Researcher: The target is the UPF0235 protein Mflv_3569 from Mycolicibacterium gilvum: MAELISVRVKPGSRKGPLVEAGEDGALTLYVQERAVDGKANEAVTKLLAEHLGVPRSRIELVSGATSRHKRFRIG

The starting design is an antibody Fv: VH: QVQLQQWGAGLLKPSETLSLTCAVYGGSISDVIWSWIRQPPGKGLEWIGEIEENMPPKYNPSLKSRVTMSVDTSKNQFSLKVSSVTAADTAVYFCARSGVFPSGGHVWGKGTTVTVSS VL: QSVLTQPPSASGTPGQRVSISCSGSSSNIGGYSVWWYQQLPGTAPKLLIFFNRIRPSGVPDRFSGSKSGTSASLAISGLRSEDEADYYCAAWDSIRGTVVFGTGTKVTVL

A model of the two together, with the target as the first chain:
């Protein structure tokens, strides 16, 4: 069974690339790529992989492709 | 920033149904996984199950036959029922918010002490 | 028979390093991320580490987690009196179909 992780995404942000882990462990991922450019999802996936310390190939977006709330499968 | 407030009856007789509610403040109940965990006096933690709005709940198989969880989106609340309680169900019951499935929870309520009399 | 086994206790003096082991199997720690909780007396558990080694905001960097094979470890460096608490590991177990918690370790600051 794969693990699932839900994150909040802030595309088009000058803060990016950045991961904030809130006090509750909730992850917010900031990327400079804008949602309208069509590259935000891959940038988010790459950033998450780097933050979790896993190969990009083990991370797959499984819901929220057009949403700021995204869910990824790990593994 | 998310806060969980929980309540329910704390003293039950054997065979009664435990009913607990957890209200969510500072965040939406949607698009997040909610769980219940319990801790018998002086003992460790046991995961009861988890639920997401509009999805079938997932229960610890050891408890599945007696457990029901639900989400009330209009009240921003979620709940737990445990039927046919015995002294073995005496515990502190915690509600929790999770952003990762499966997990033990990121944000926890303060707990509700439930005692099942002999 | 517990699924995730921890030593029942660990102790140190202020400033020392204390490590807590969590022994599991391929059905849990071997395949899934490890989470660590601190439980101060009379309170709800608080998340210290998730996904093996990541600290939420507000958790001091003297807490660190690691995982190797089917075992995980929480280290507390620079031990302080406020670290006196119970500590639990947790992971999903694919055979049992549930999140499983470790047996718990009481840390005492001498």
């Amino acid at each position: 069974m794969a693990e699932l992780i839900s994150v909040r995404v802030k595309p088009g942000s000058r803060k990016g690339p950045l991961v904030e882990a809130g006090e509750d462990g909730a992850l917010t991922l900031y990327v400079q790529e804008r949602a309208v450019d069509g590259k935000a999802n891959e940038a988010v996936t790459k950033l998450l992989a780097e933050h979790l310390g896993v190969p990009r190939s083990r991370i797959e977006l499984v819901s929220g492709a057009t949403s700021r709330h995204k869910r990824f499968r790990i593994g | 920033q998310v806060q969980l407030q929980q309540w329910g009856a704390g003293l039950l007789k054997p065979s009664e149904t435990l009913s607990l509610t957890c209200a969510v403040y500072g965040g939406s109940i949607s698009d997040v996984i909610w769980s219940w965990i319990r801790q018998p006096p002086g003992k460790g933690l046991e995961w009861i199950g988890e639920i997401e709005e509009n999805m079938p709940p997932k229960y610890n198989p050891s408890l599945k036959s007696r457990v029901t969880m639900s989400v009330d989106t209009s009240k921003n609340q979620f709940s737990l029922k445990v039927s046919s309680v015995t002294a073995a169900d005496t515990a502190v019951y915690f509600c929790a918010r999770s952003g990762v499935f499966p997990s033990g929870g990121h944000v926890w309520g303060k707990g509700t002490t439930v005692t099942v009399s002999s | 028979q517990s699924v995730l086994t921890q030593p029942p206790s660990a102790s140190g003096t202020p400033g020392q390093r204390v490590s807590i082991s969590c022994s599991g199997s391929s059905s849990n720690i071997g395949g899934y991320s490890v989470w660590w909780y601190q439980q101060l007396p009379g309170t709800a558990p608080k998340l210290l580490i998730f996904f093996n080694r990541i600290r939420p905001s507000g958790v001091p960097d003297r807490f660190s987690g690691s995982k190797s094979g089917t075992s995980a470890s929480l280290a507390i460096s620079g031990l302080r009196s406020e670290d006196e608490a119970d500590y639990y590991c947790a992971a999903w177990d694919s055979i049992r179909g549930t999140v499983v918690f470790g047996t718990g370790t009481k840390v005492t600051v001498l």

With each chain numbered sequentially, how does it sit?

Modeller: Every structure and binding outcome here is a computational prediction, and none comes from an assay. In CDR-H3, heavy-chain G99 and F101 form backbone hydrogen bonds with target strand residues S6 and L4, while heavy-chain V100 rests against target I5. Heavy-chain E52 and R97 form salt bridges with target R71 and D24, respectively.

Light-chain Y32, S33 and W92 gather around target M1 and E3. Light-chain F50 and F51 cover a hydrophobic surface including target L27, L52 and I74, and light-chain S57 bonds to the backbone of target A21 and G22.

Researcher: Taking that as the template, does heavy-chain G99->H leave binding unchanged?

Modeller: No, predicted binding rises sharply. Histidine keeps the backbone bond to target S6 and adds contact with target A26, probably filling space that glycine leaves empty. Although heavy-chain R97 loses its salt bridge to target D24, this mutant becomes the template.

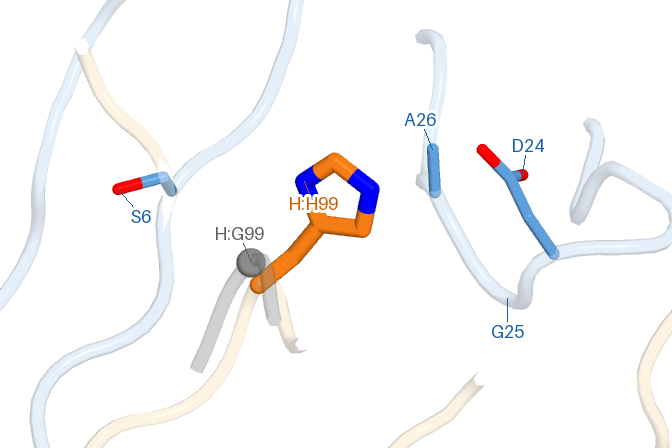
Heavy-chain G99->H, with the old residue gray, the new orange, and target S6, D24, G25 and A26 blue. In every panel, a dashed line is a polar contact in that particular model; a bond that most other predictions lack is treated as absent in the text.

Researcher: Does the heavy-chain V100->L mutant enhance binding?

Modeller: No, it greatly reduces predicted binding. Valine sits against target I5, whereas the leucine mutant has no reliable placement. The longer side chain may fit poorly in this setting, but there are no contacts to confirm that.

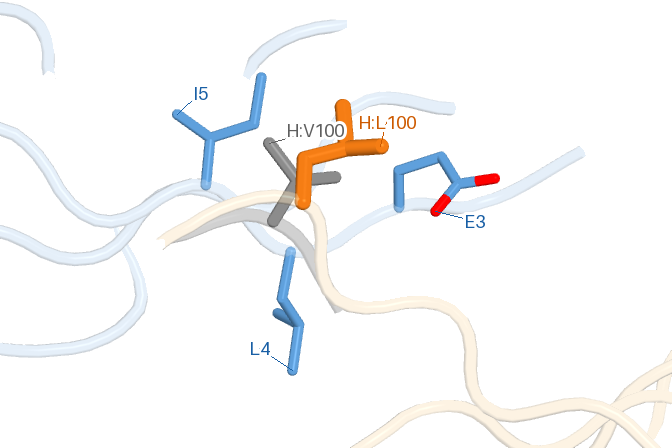
Heavy-chain V100->L beside target E3, L4 and I5.

Researcher: How would you describe the impact of heavy-chain P102->V?

Modeller: Strongly negative, by prediction. Proline only grazes target A2 and E3, yet with valine the antibody shifts, and heavy-chain H99 and V100 lose their packing against target A26 and I5. Proline's rigidity probably holds the loop in shape.

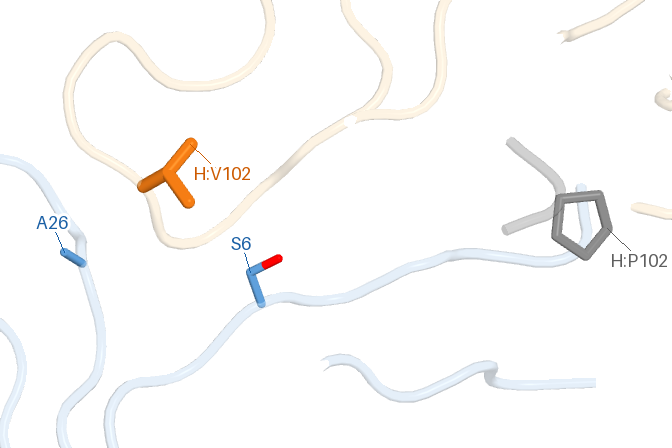
Heavy-chain P102->V near target S6 and A26, with the old binder laid onto the new pose.

Researcher: Does heavy-chain F101->N weaken or strengthen the grip?

Modeller: It weakens the modelled grip. The backbone bond to target L4 survives, but the ring's packing against that leucine goes, and light-chain F51 loses target I74. A polar amide may be a poor neighbour for the hydrophobic leucine.

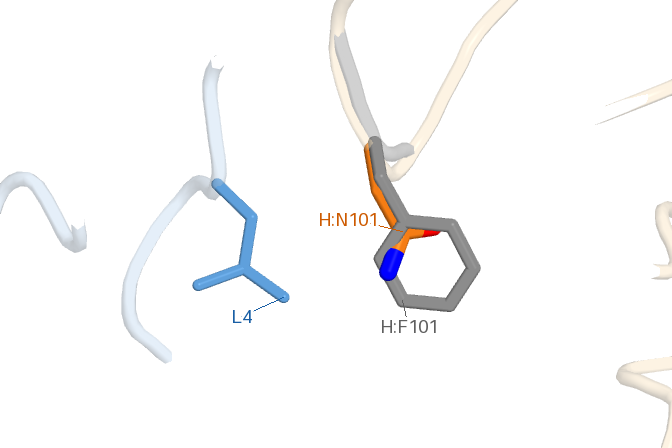
Heavy-chain F101->N beside target L4.

Researcher: Does heavy-chain V100->K leave binding unchanged?

Modeller: No, predicted binding goes down slightly. Lysine gives up target I5 for packing and a salt bridge with target E3. The new charge pair, even with contacts gained elsewhere, apparently falls just short of replacing valine's hydrophobic fit.

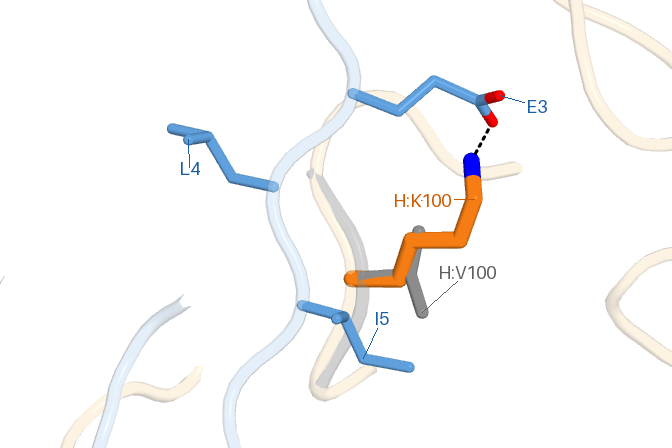
Heavy-chain V100->K beside target E3, L4 and I5.

Researcher: Does the heavy-chain V107->D mutant enhance binding?

Modeller: No, it reduces computed binding. Valine lies against target D24, while aspartate finds no lasting contact and the antibody sits differently. Repulsion between the two carboxylates is a plausible cause.

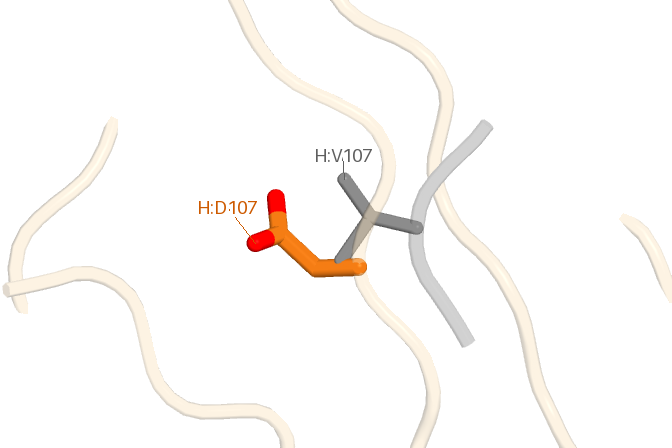
Heavy-chain V107->D, with the old binder laid onto the new pose and no target residue close enough to draw.

Researcher: What is the impact of light-chain R53->A?

Modeller: Negligible, the predictions suggest. Arginine's hydrogen bond to the backbone of target H51 disappears, so that bond seems to contribute little. The template keeps arginine.

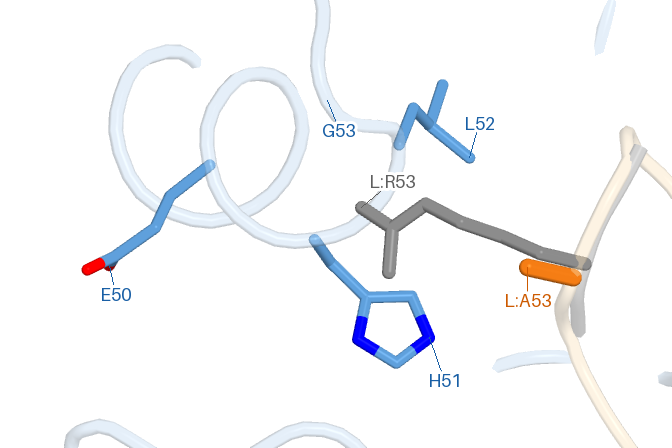
Light-chain R53->A beside target E50, H51, L52 and G53.

Researcher: Does heavy-chain H99->R weaken or strengthen the grip?

Modeller: It is predicted to weaken it. Arginine keeps the backbone bond to target S6 and the packing against target A26, and heavy-chain R97 even regains its salt bridge to target D24. The contacts do not explain the loss.

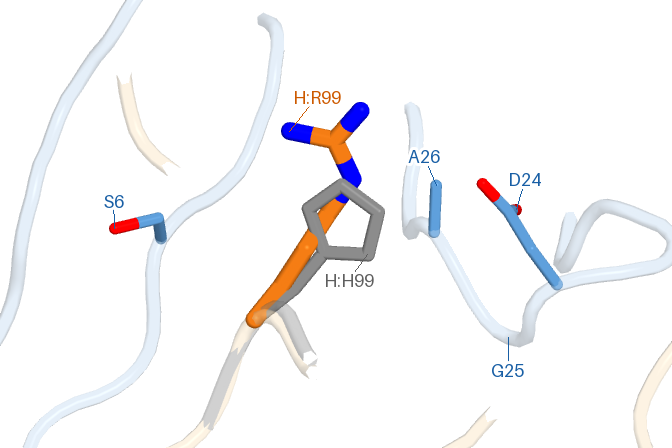
Heavy-chain H99->R beside target S6, D24, G25 and A26.

Researcher: Does heavy-chain H99->Y leave binding unchanged?

Modeller: No, predicted binding goes up slightly. Tyrosine retains the contacts with target S6 and A26, extends over target D24 and G25, and hydrogen-bonds to that aspartate. A ring with a polar tip seems to suit this turn of the target, and the mutant becomes the template.

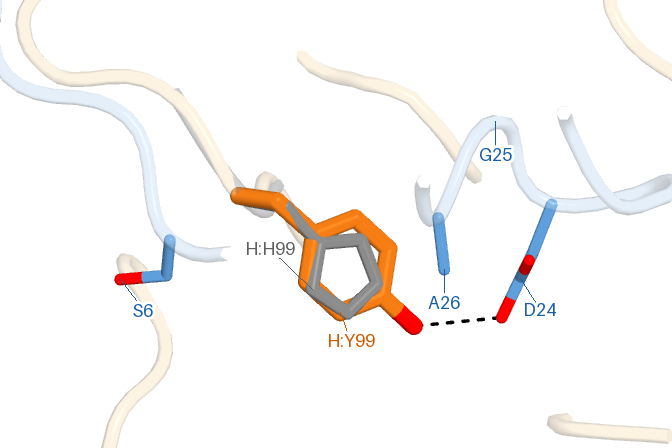
Heavy-chain H99->Y beside target S6, D24, G25 and A26.

Researcher: Does the heavy-chain F101->Y mutant enhance binding?

Modeller: No, modelled binding is essentially unaltered. Either ring lies against target M1 and L4, with the same backbone bond to the leucine, and the added hydroxyl finds no target partner. The template stays as it is.

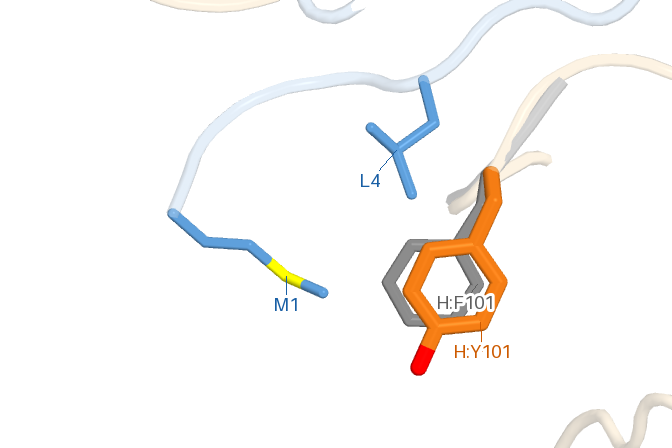
Heavy-chain F101->Y beside target M1 and L4.

Researcher: How would you describe the impact of heavy-chain F101->G?

Modeller: Negligible, by prediction. Packing against target M1 and L4 vanishes, but the backbone bond remains. The ring therefore seems dispensable in this template, though it is retained. Asparagine's earlier penalty may reflect its polarity or the different template more than the missing ring.

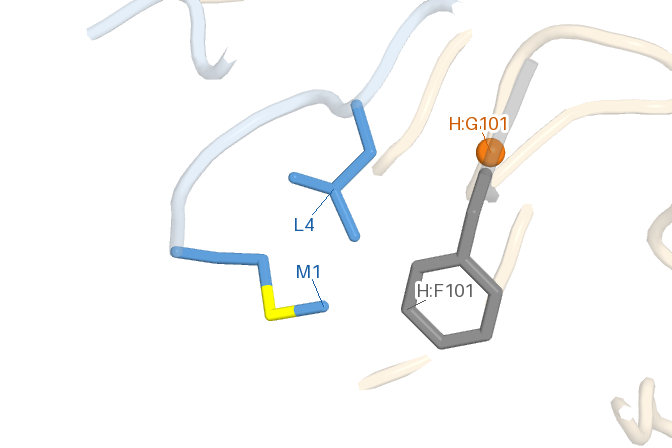
Heavy-chain F101->G beside target M1 and L4.

Researcher: Does light-chain Y32->L weaken or strengthen the grip?

Modeller: It weakens the predicted grip. Tyrosine lies against target M1 and E3 and hydrogen-bonds to the methionine's backbone. Leucine touches target A2 and E3 instead, so the lost hold on the target's first residue is the likely cost.

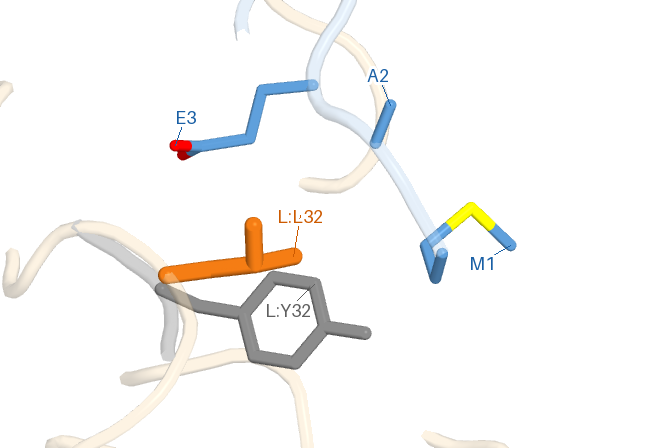
Light-chain Y32->L beside target M1, A2 and E3.

Researcher: Does light-chain P56->M leave binding unchanged?

Modeller: Yes, computed binding is about the same. Methionine keeps proline's contact with target G25 and reaches target D24, but light-chain F50 loses target G25 and L27. Gains and losses may cancel, and the change is not carried forward.

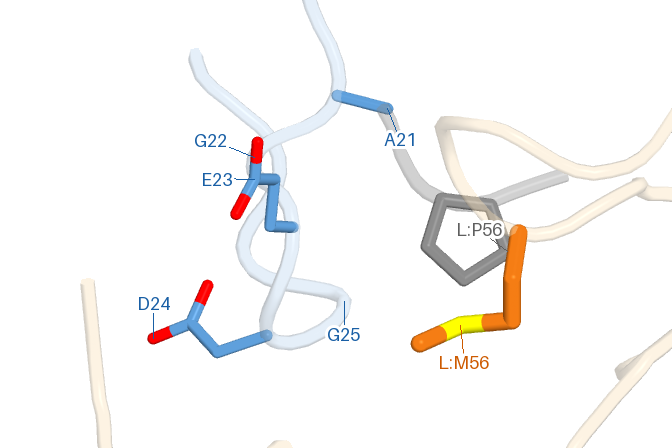
Light-chain P56->M beside target A21 through G25.

Researcher: Does the light-chain R53->G mutant enhance binding?

Modeller: No, predicted binding hardly moves. As with alanine, the bond to the backbone of target H51 goes at no apparent cost, perhaps because water can satisfy the same groups. Arginine stays in the template.

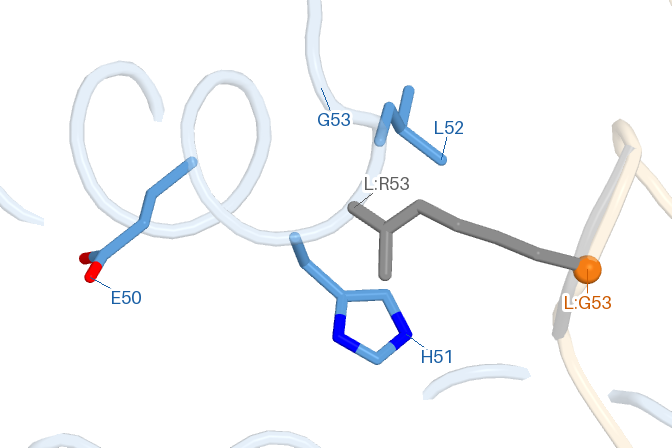
Light-chain R53->G beside target E50, H51, L52 and G53.

Researcher: What is the impact of heavy-chain I33->E/E52->D/V100->L with light-chain P56->F?

Modeller: Probably negative, though the prediction leaves some doubt. Heavy-chain D52 still pairs with target R71 and heavy-chain L100 meets target I5, but heavy-chain E33 has no stable partner. Light-chain F56 leaves target G25 and only brushes target A21 and G22. The antibody shifts, and heavy-chain Y99 and H106 lose target D24. No single change can be blamed.

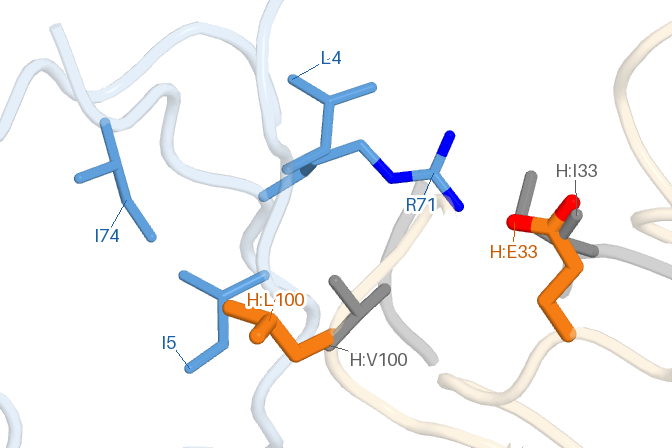
Heavy-chain I33->E/V100->L with target L4, I5, R71 and I74.

Researcher: Does light-chain Y32->W/S33->K/F50->L/R53->M weaken or strengthen the grip?

Modeller: It greatly weakens the predicted grip, and no dependable binding arrangement emerges. In the template, light-chain Y32 and S33 hold target M1 and E3, light-chain F50 covers target G25 and L27, and light-chain R53 bonds to target H51. Disturbing so much together may be the cause, but the individual effects cannot be separated.

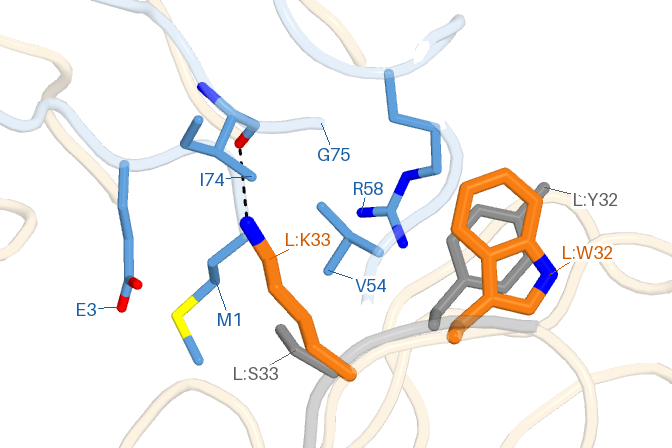
Light-chain Y32->W/S33->K near target M1, E3, V54 and I74, with the old binder laid onto the new pose.

Researcher: Does heavy-chain Y99->F with light-chain Y32->R/F51->K/R53->N leave binding unchanged?

Modeller: No, predicted binding falls steeply, and the antibody's position becomes uncertain. Phenylalanine lacks the hydroxyl for bonding to target D24, arginine replaces the ring on target M1, and lysine puts a charge where light-chain F51 meets hydrophobic target L52 and I74. Any of these could contribute.

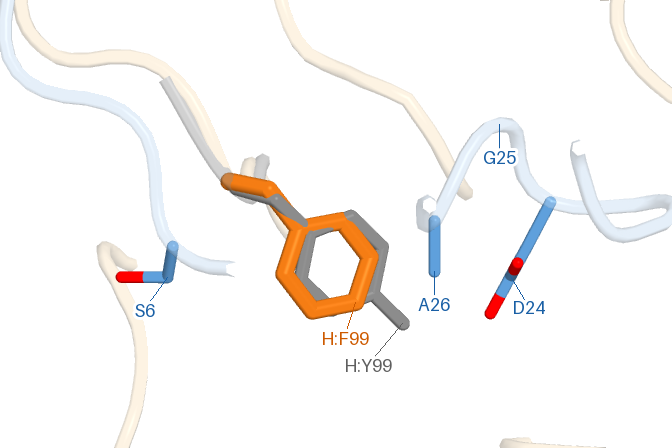
Heavy-chain Y99->F beside target S6, D24, G25 and A26.

Researcher: Does the heavy-chain E52->D mutant enhance binding?

Modeller: No, modelled binding is about the same. The shorter acid still forms the salt bridge with target R71, so either length appears to serve. The template keeps glutamate.

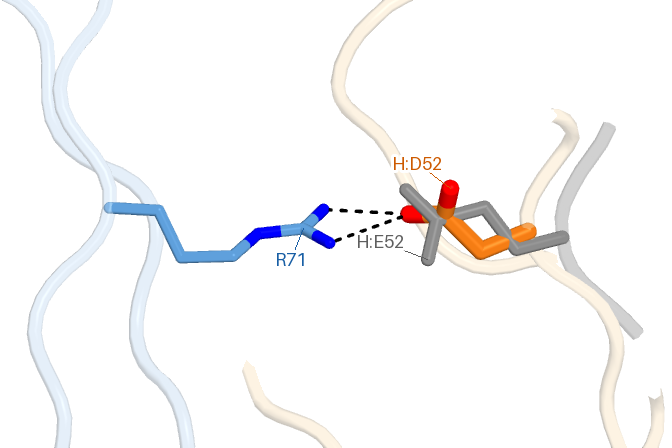
Heavy-chain E52->D beside target R71.

Researcher: How would you describe the impact of heavy-chain I33->Y/Y99->H/V100->L/F101->Y?

Modeller: Slightly positive, by prediction, and this mutant becomes the template. Heavy-chain Y33 hydrogen-bonds to target R71, which isoleucine scarcely reaches. Heavy-chain H99 covers less than tyrosine but still bonds to target S6 and D24, and heavy-chain R97 regains its salt bridge with that aspartate. Heavy-chain L100 and Y101 preserve the contacts with target I5, M1 and L4.

The gain belongs to the combination. Leucine, so damaging alone in an earlier template, is accommodated here, which suggests that its fit depends on its neighbours.

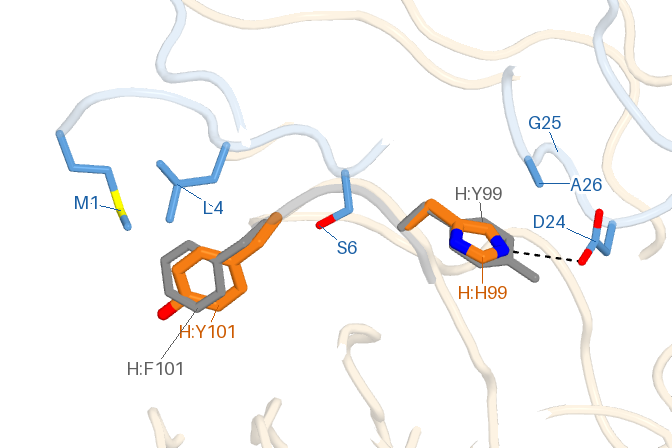
Heavy-chain Y99->H/F101->Y with target M1, L4, S6, D24, G25 and A26.

Researcher: Which design comes out best overall?

Modeller: The one carrying heavy-chain I33->Y/G99->H/V100->L/F101->Y relative to the start, with the light chain unchanged. It is predicted to bind far better than the starting design, through a confidently modelled interface, and heavy-chain G99->H supplies the largest step.

Its sequence is: VH: QVQLQQWGAGLLKPSETLSLTCAVYGGSISDVYWSWIRQPPGKGLEWIGEIEENMPPKYNPSLKSRVTMSVDTSKNQFSLKVSSVTAADTAVYFCARSHLYPSGGHVWGKGTTVTVSS VL: QSVLTQPPSASGTPGQRVSISCSGSSSNIGGYSVWWYQQLPGTAPKLLIFFNRIRPSGVPDRFSGSKSGTSASLAISGLRSEDEADYYCAAWDSIRGTVVFGTGTKVTVL

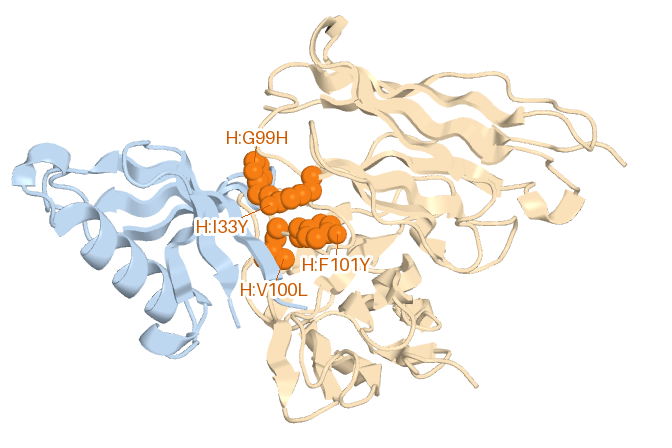
The whole final complex, with the target pale blue, the binder pale orange, and side chains that differ from the start as orange spheres.

Researcher: What does this target want from a binder?

Modeller: The predictions favor a CDR-H3 whose backbone pairs with target L4 and S6. Heavy-chain position 99 does best with a ring that can hydrogen-bond, histidine or tyrosine, beside target D24 and A26. Heavy-chain position 100 favors a hydrophobic side chain against target I5, either valine or, in some settings only, leucine. Heavy-chain position 101 accepts an aromatic ring or even glycine, while heavy-chain P102 is worth keeping, probably for loop shape.

Around that loop, they favor an acid at heavy-chain position 52 for target R71, with room for tyrosine at heavy-chain position 33. Light-chain Y32 holds the target's N-terminus. The best design also keeps light-chain S33 on target E3 and light-chain F50 and F51 on the hydrophobic surface, though no mutant isolates their worth. Light-chain R53 is dispensable, and light-chain position 56 tolerates methionine.

The predictions argue against glycine or arginine at heavy-chain position 99, asparagine at heavy-chain position 101, an acid at heavy-chain position 107 facing target D24, and replacing several light-chain contact residues at once.